A helical minibinder against a grass exonuclease-domain protein

An aspartate sits in a loop of the target, a 3'-5' exonuclease domain-containing protein from the grasses (Poaceae), and offers its negative charge to arginines of the binder. Elsewhere the site mixes charged side chains and exposed backbone with a patch of leucines and valines.

Target sequence: MMKGTYDTDVVMDDGTTIRTTVTNSGDAVESFLREVVGKHGRQLLVGIDTEWRVVPTENGRPKNQMAVLQLCVGRRGLVFQIFHADHVPGALKDFLACPDHRFLGVAVDGDVRRLSEDCGLAVANAVELRHVAAEVLSRPEFRNAGLKALTREVMGVHIDKPKRLTMSKWDEHRLSMEQVQYACIDAFVSYEIGRLLLTAGPDPV

Starting binder, 72 residues: QRSEDRYSAEEIRIRIARYKRRVRELEEEMREIERSPDAGSEEGRERYRHLLKHAEFLKALIERFEEELAAL

Structure prediction before any mutation:
């Protein structure tokens, strides 16, 4: 394993355990992608999220700097510190651009935009969970719901999103365990919400 | 989906309990509409219909998780 790579178990309060790779190594990202494709095949549901922070620029105007990309497939999570990456592997570019995968998120257009603008990475098939939830649950107000609300309404789970974590320094070289748990759980619940809505709803499955 | 992504029996029991609680909350909201002046309005009937469909989705999940638990 490259320096700055480790695995950790992120455990939710119902005992759900997400085996999470935290890394700034492009090679470790490639290994993660080979694992999930080999295990789950070529048409994946993928929870996706990003973290960023506002930084000053030389002209005095602030910009949003993308710092972390999170992916989750099943009980396997990735927390990729892309801002500090040695390189961004071609395998990640191909994975995100694959039209057979569905990338599930809340307000996911923002994540897609940040990946494109900051990293030159295209996401071919982003799926907006707010729209899926509103339709599947017949609750039009869910078109404007946040991740916390959808997690409660679809999974029956409360997740905590304190400002000190959402507004934390995501561009640090070493993320705290709290930051890793936060980032991983957001990607996992995005994956799980999408899985439940897309596969457990009215026929066809 | 490979077997290592399957829920354990304890995880399934916890999820079933959470879904049942949410169903009871939705059904109580439906009963509140029935007891209110809104029961006769178009807005009240529409909201009732939406809550019913949401509750039915969760009940379908409960049934699927109960089947999975029984198969363990």
């Amino acid at each position: 394993m490259m320096k700055g790579t480790y695995d950790t178990d992120v455990v939710m309060d119902d005992g759900t355990t997400i085996r999470t790779t935290v890394t700034n190594s492009g090679d470790a990202v490639e290994s993660f992608l080979r694992e999930v494709v080999g295990k789950h095949g070529r048409q994946l549901l993928v929870g996706i999220d990003t973290e960023w922070r506002v930084v000053p620029t030389e002209n005095g105007r602030p910009k949003n700097q993308m710092a972390v990309l999170q992916l989750c497939v099943g009980r396997r999570g990735l927390v990729f510190q892309i801002f500090h990456a040695d390189h961004v592997p071609g395998a990640l570019k191909d994975f995100l651009a694959c039209p057979d995968h569905r990338f599930l998120g809340v307000a996911v257009d923002g994540d897609v935009r940040r990946l494109s603008e900051d990293c030159g990475l295209a996401v071919a098939n982003a799926v907006e969970l707010r729209h899926v939830a509103a339709e599947v649950l017949s609750r039009p107000e869910f078109r404007n719901a946040g991740l916390k609300a959808l997690t409660r309404e679809v999974m029956g789970v409360h997740i905590d999103k304190p400002k000190r974590l959402t507004m934390s320094k995501w561009d640090e070289h070493r993320l705290s365990m709290e930051q890793v748990q936060y980032a991983c759980i957001d990607a996992f619940v995005s994956y799980e919400i999408g899985r439940l809505l897309l596969t457990a709803g009215p026929d066809p499955v | 989906q490979r077997s290592e992504d399957r829920y354990s029996a304890e995880e399934i029991r916890i999820r079933i309990a959470r879904y049942k609680r949410r169903v009871r909350e939705l059904e109580e909201e439906m009963r509140e509409i029935e007891r209110s002046p809104d029961a006769g309005s178009e807005e009240g009937r529409e909201r009732y219909r939406h809550l019913l469909k949401h509750a039915e989705f969760l009940k379908a999940l409960i049934e699927r998780f109960e089947e999975e638990l029984a198969a363990l």

The binder meets this surface with an N-terminal loop and two helices. Each step makes substitutions in the reference, the best design so far, and is compared with it. All structures and effects on binding are computed by a model rather than measured.

The first step, Asp5Ala + Arg64Phe, is predicted to bind worse. In the binder's loop, Asp5 hydrogen-bonds to target His40 and the backbone of target Arg75, which an alanine side chain cannot do. On helix 2, Arg64 bonds to the backbone of target Thr199 and Ala200, whereas phenylalanine finds no lasting partner. Either loss could be responsible.

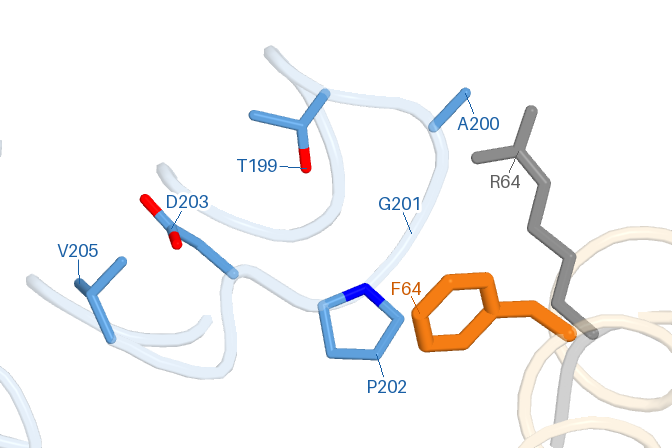
Arg64Phe near target Thr199 and Ala200, with the old side chain in gray, the new one in orange and target residues in blue. Dashes in these pictures mark polar contacts in a single prediction; the text follows the consensus of the predictions, so the two can differ.

Arg64Leu, made alone, also ranks lower. Leucine only grazes target Thr199 and Ala200, and the salt bridge from binder Arg18 to target Asp14 is lost, although some packing appears elsewhere. The backbone at the end of this target helix probably favors a hydrogen-bond donor, which neither leucine nor phenylalanine supplies.

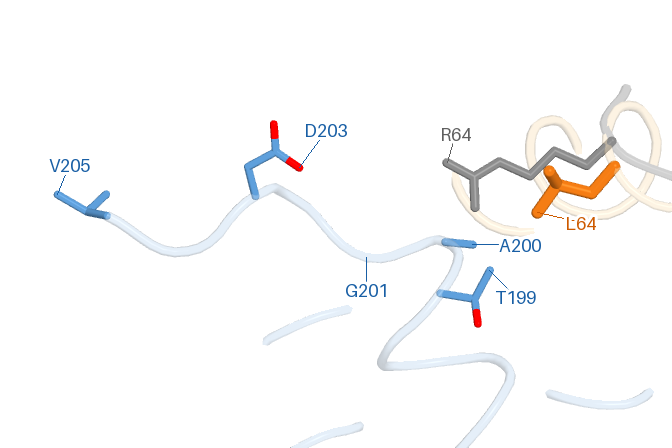
Arg64Leu beside target Thr199, Ala200 and Gly201.

With Phe57Ile, predicted affinity falls. The ring on helix 2 lies against target Val136, Leu137 and Leu197, but isoleucine reaches only Leu137. Hydrophobic character alone seems insufficient without the breadth to span this patch.

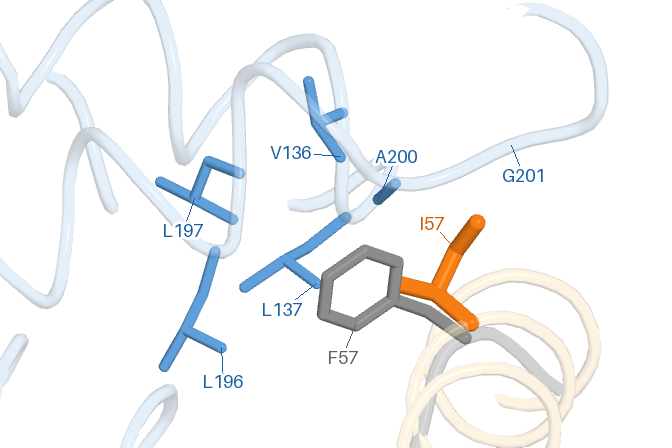
Phe57Ile with target Val136, Leu137 and Leu197.

Glu11Asp is predicted to be damaging. From helix 1, glutamate rests on target Gly15 and Thr16, bonds to the latter's backbone and forms a salt bridge with target Arg75. Aspartate has the same charge but is a methylene shorter, and it keeps only the Gly15 contact, which suggests that reach matters.

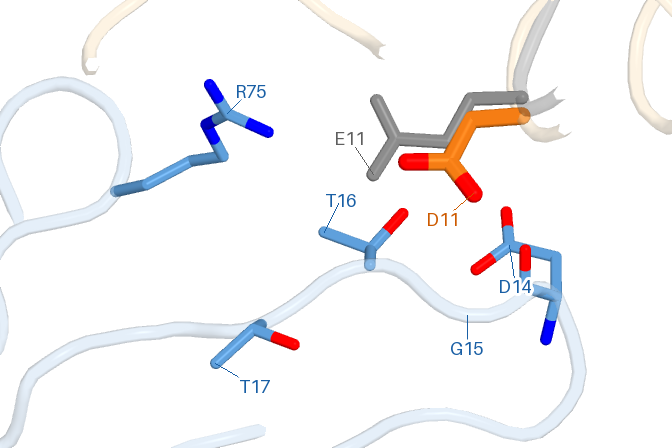
Glu11Asp with target Gly15, Thr16 and Arg75.

Arg15Glu ranks far lower. Arg15, on helix 1, forms salt bridges with target Asp14 and Glu192. The variant cannot be placed reliably on the target, so its contacts are unknown, but repulsion from putting an acid between these carboxylates is a likely cause.

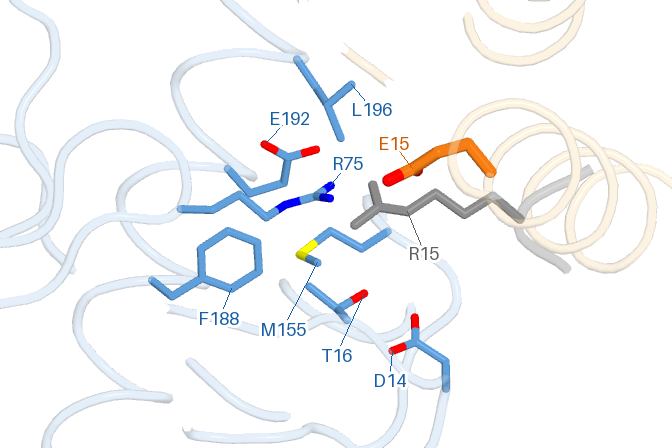
Arg15Glu among target Asp14, Thr16 and Glu192.

The pair Lys53Met + His54Glu is predicted to bind much worse. On helix 2, Lys53 leans on target Ser138, while His54 nestles among target Leu137, Arg139, Phe142 and Glu153, hydrogen-bonding to Arg139 and the Glu153 backbone. No dependable bound structure emerges for the variant. A carboxylate may be ill suited to that niche, though the two substitutions cannot be separated.

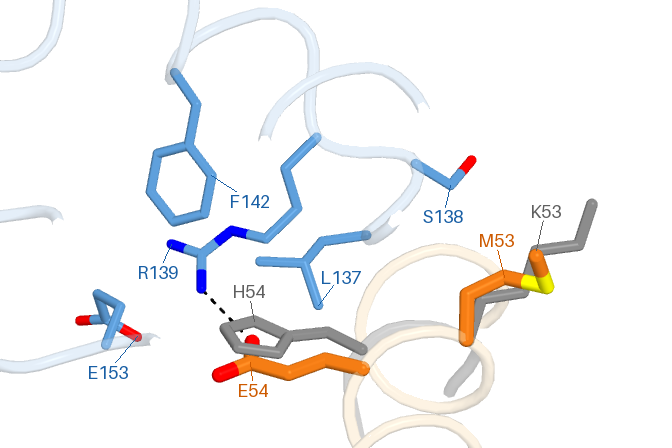
Lys53Met + His54Glu with target Leu137, Ser138, Arg139, Phe142 and Glu153.

Arg2Lys + Glu11Gln is predicted to be tolerated, with no real gain, so the starting design remains the reference. Binder position 2 has little contact with the target in either form. Gln11 gives up the salt bridge to target Arg75 but touches target Gly15 and bonds to its backbone. Set beside the aspartate result, this suggests that length and hydrogen bonding count for more than charge here.

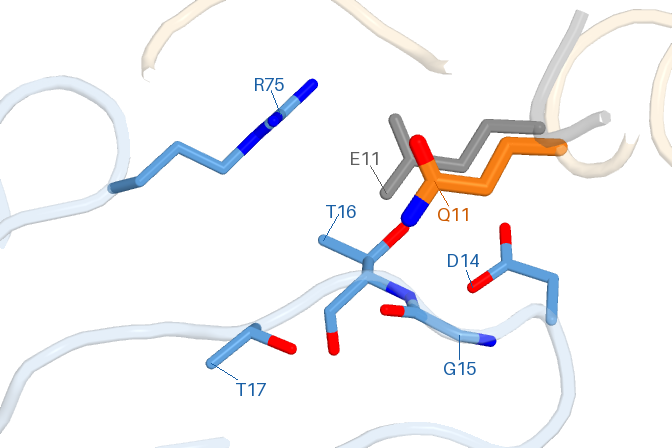
Glu11Gln near target Gly15, Thr16 and Arg75.

Arg15Lys + Phe65Tyr is predicted to bind better and becomes the reference. Lys15 keeps the salt bridge to target Asp14 and gains a hydrogen bond to target Thr16; it loses target Glu192 but no longer crowds the positive charge of target Arg195. On helix 2, where Phe65 merely brushes target Leu196, tyrosine adds a hydroxyl and hydrogen-bonds to Arg195. Binder Leu61 also settles against Leu196. The gain could come from either substitution or both.

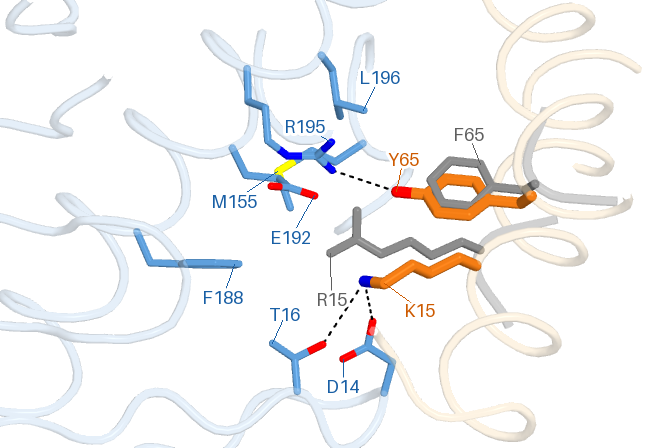
Arg15Lys + Phe65Tyr with target Asp14, Thr16, Glu192, Arg195 and Leu196.

Ser8Arg leaves predicted affinity about level and is not kept. The loop serine has no stable partner, while arginine brings a like charge near target Arg75, and binder Arg6 and Tyr7 lose their contacts with that residue. These loop contacts appear to be dispensable.

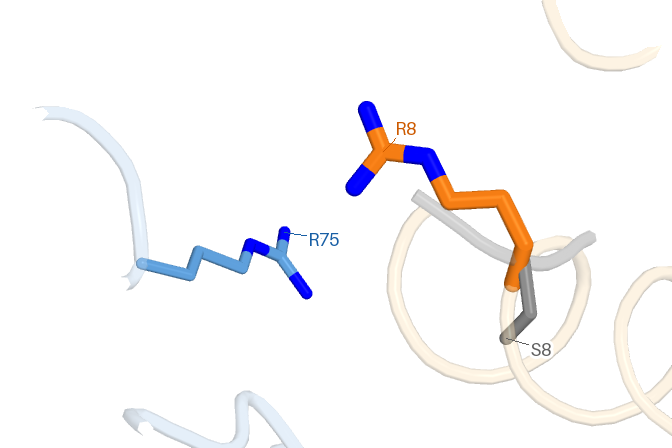
Ser8Arg beside target Arg75.

Arg6Met ranks about the same, and the reference stands. This loop position hydrogen-bonds to target Arg75 through its own backbone, before and after, which probably explains why the side chain matters little.

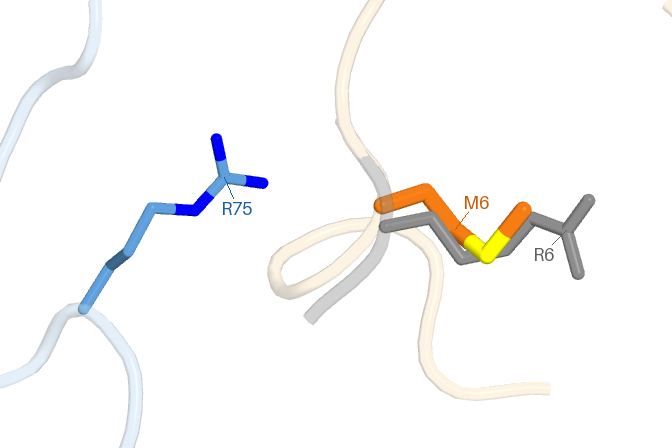
Arg6Met beside target Arg75.

Predicted affinity falls steeply with Glu11Leu + Arg18His. Leu11 lies against target Asp14 and Thr16 but cannot pair with target Arg75. Further along helix 1, Arg18 forms a salt bridge with Asp14 and stretches over target Gly156 and Val157, whereas histidine retains only Gly156. Both positions lose a polar interaction, and their shares of the cost are unknown.

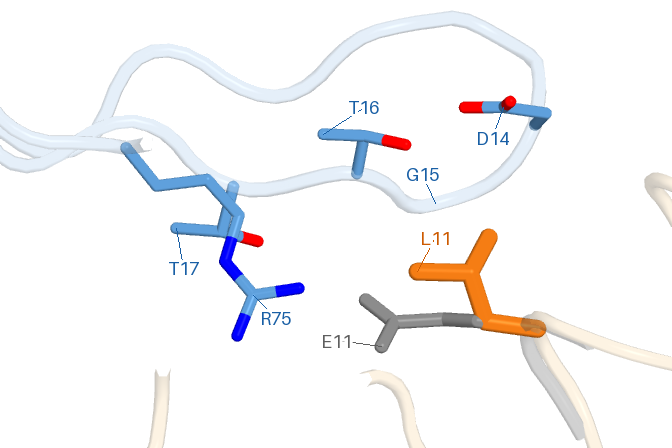
Glu11Leu with target Asp14, Thr16 and Arg75.

Glu11Arg is predicted to be severely damaging. The salt bridge to target Arg75 disappears, arginine only skims target Asp14, Gly15 and Thr16, and the binder's loop loses contacts with target Lys39 and Arg75. Since neutral glutamine is tolerated, the added bulk or positive charge is a likelier cause than the missing salt bridge alone.

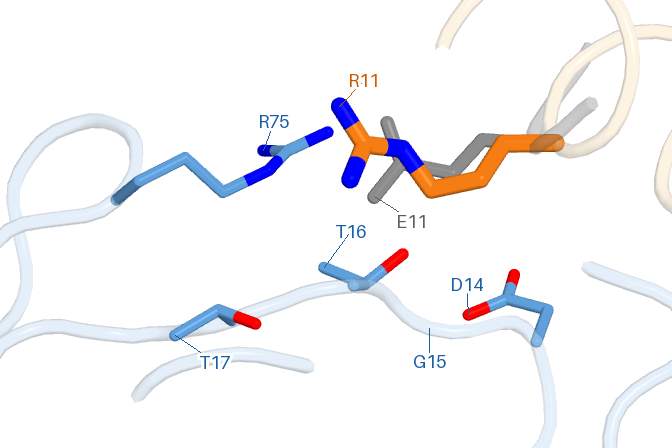
Glu11Arg near target Asp14, Gly15, Thr16 and Arg75.

Glu4Tyr is predicted to be neutral and is not carried forward. The loop glutamate has a salt bridge with target Lys39 and a backbone hydrogen bond to target Arg75, while tyrosine makes only glancing contact with Arg75. An ion pair on a loop may contribute little when water competes for both charges.

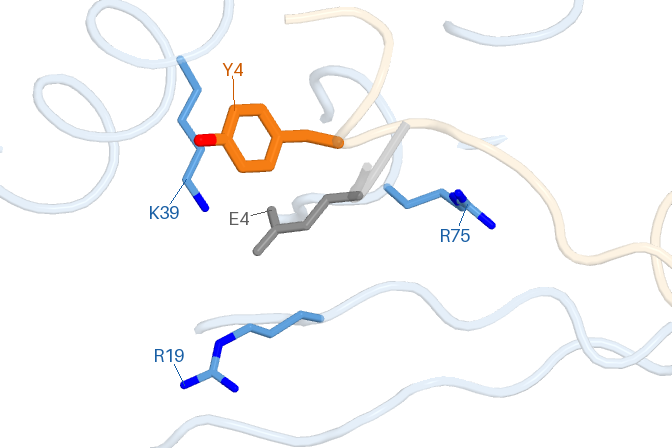
Glu4Tyr with target Arg19, Lys39 and Arg75.

Ile12Leu ranks level with the reference, which stays in place. Neither isomer engages the target steadily from this position on helix 1, and the loss of the backbone bond between binder Arg6 and target Arg75 has no evident cost.

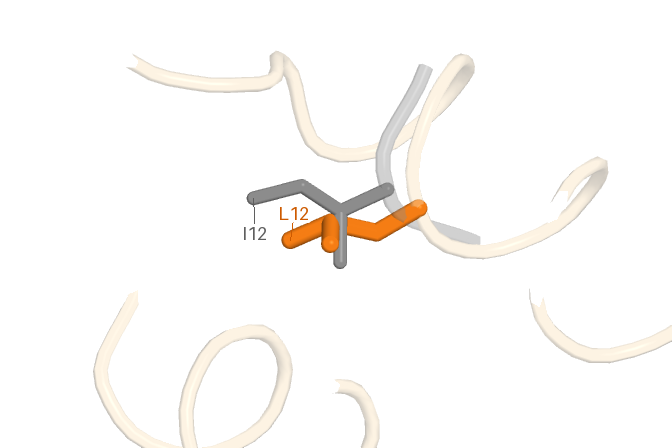
Ile12Leu, with no target residue near enough to be drawn.

Arg18Phe + Leu26Glu ranks far lower, and the model finds no convincing placement for the binder. Phenylalanine cannot reproduce the salt bridge from Arg18 to target Asp14. Leu26 scarcely meets target Arg139, but a new charge there could disturb the binder's own helices, so neither substitution can be singled out.

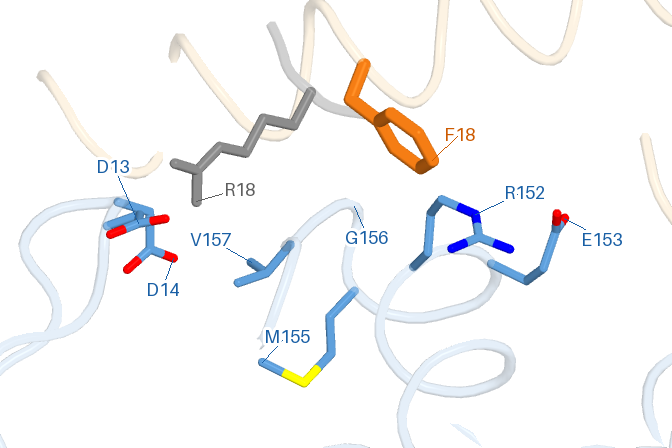
Arg18Phe with target Asp14, Gly156 and Val157.

His54Phe is predicted to bind much worse, again without a trustworthy bound structure. Phenylalanine is aromatic but lacks the ring nitrogens that let histidine bond to target Arg139 and the backbone of target Glu153. Together with the earlier glutamate variant, this points to a niche suited to a compact ring that can both donate and accept hydrogen bonds.

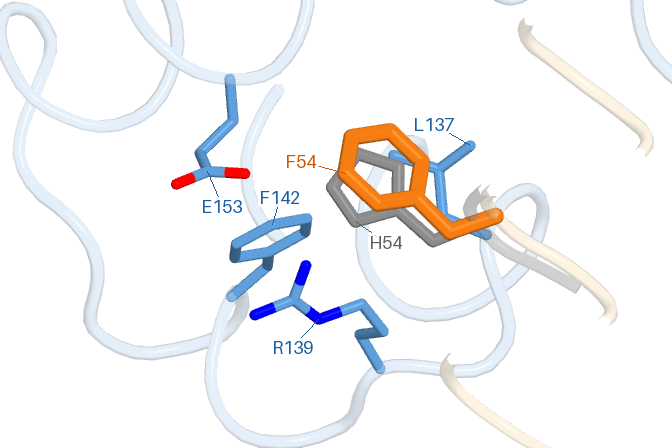
His54Phe among target Leu137, Arg139, Phe142 and Glu153.

With His50Gln, predicted affinity rises, and the variant becomes the reference. Both side chains rest on target Ser138 and Pro140 from helix 2, so the contacts do not explain the gain.

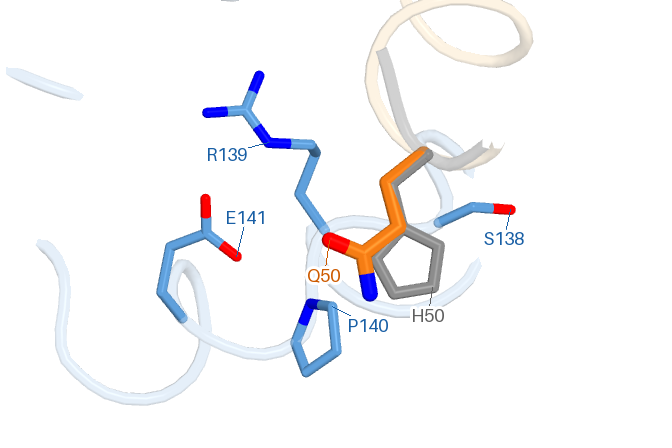
His50Gln beside target Ser138 and Pro140.

Tyr19Leu is predicted to be advantageous and is kept. Leucine on helix 1 contacts target Met155 as tyrosine does, and binder Leu58 now meets target Val154 while Lys15 picks up its bond to target Thr16 again. The smaller side chain may let the helices seat more closely, offsetting losses that include the salt bridge from Arg18 to target Asp14 and the bond from Asp5 to target His40.

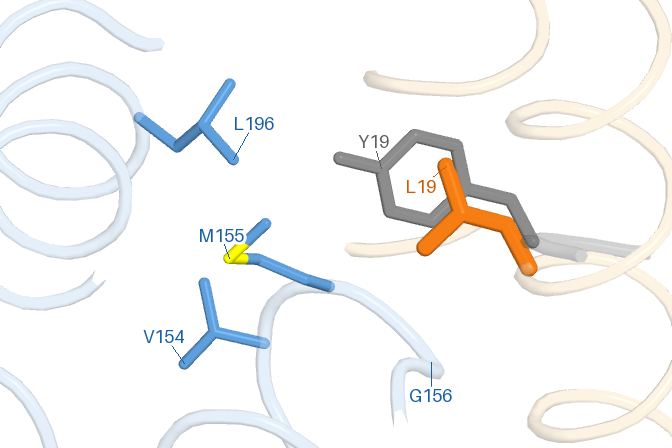
Tyr19Leu with target Val154, Met155 and Leu196.

The best design overall carries Arg15Lys + Tyr19Leu + His50Gln + Phe65Tyr. It ranks far higher than the starting binder, and its interface is predicted with confidence.

Final sequence: QRSEDRYSAEEIRIKIARLKRRVRELEEEMREIERSPDAGSEEGRERYRQLLKHAEFLKALIERYEEELAAL

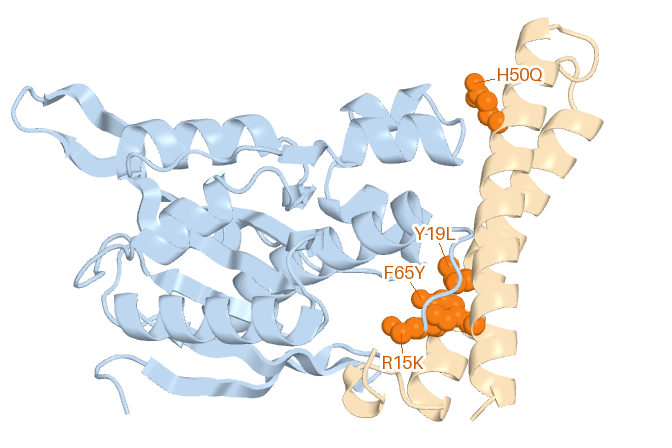
The final complex, with the target in pale blue, the binder in pale orange and the side chains that differ from the start as orange spheres.

Against this target, the predictions favor an interface carried by the two helices. On helix 1 they favor a positive residue at position 15 facing target Asp14, glutamate or glutamine at 11 beside target Gly15, and leucine over tyrosine at 19 against target Met155. Arg18 is best retained, although it is replaced only in paired substitutions. On helix 2 they favor histidine at 54 between target Arg139 and Glu153, a broad ring at 57 across the hydrophobic patch, a donor such as arginine at 64 for the target backbone at Thr199, and glutamine over histidine at 50. Tyr65 is supported only in combination with Lys15.

Binder positions 2, 4, 6, 8 and 12 accept the substitutions tried. The changes to avoid, by prediction, are an acid at 15, a shorter or positively charged side chain at 11, loss of the polar ring at 54, a smaller hydrophobic residue at 57 and a nonpolar one at 64.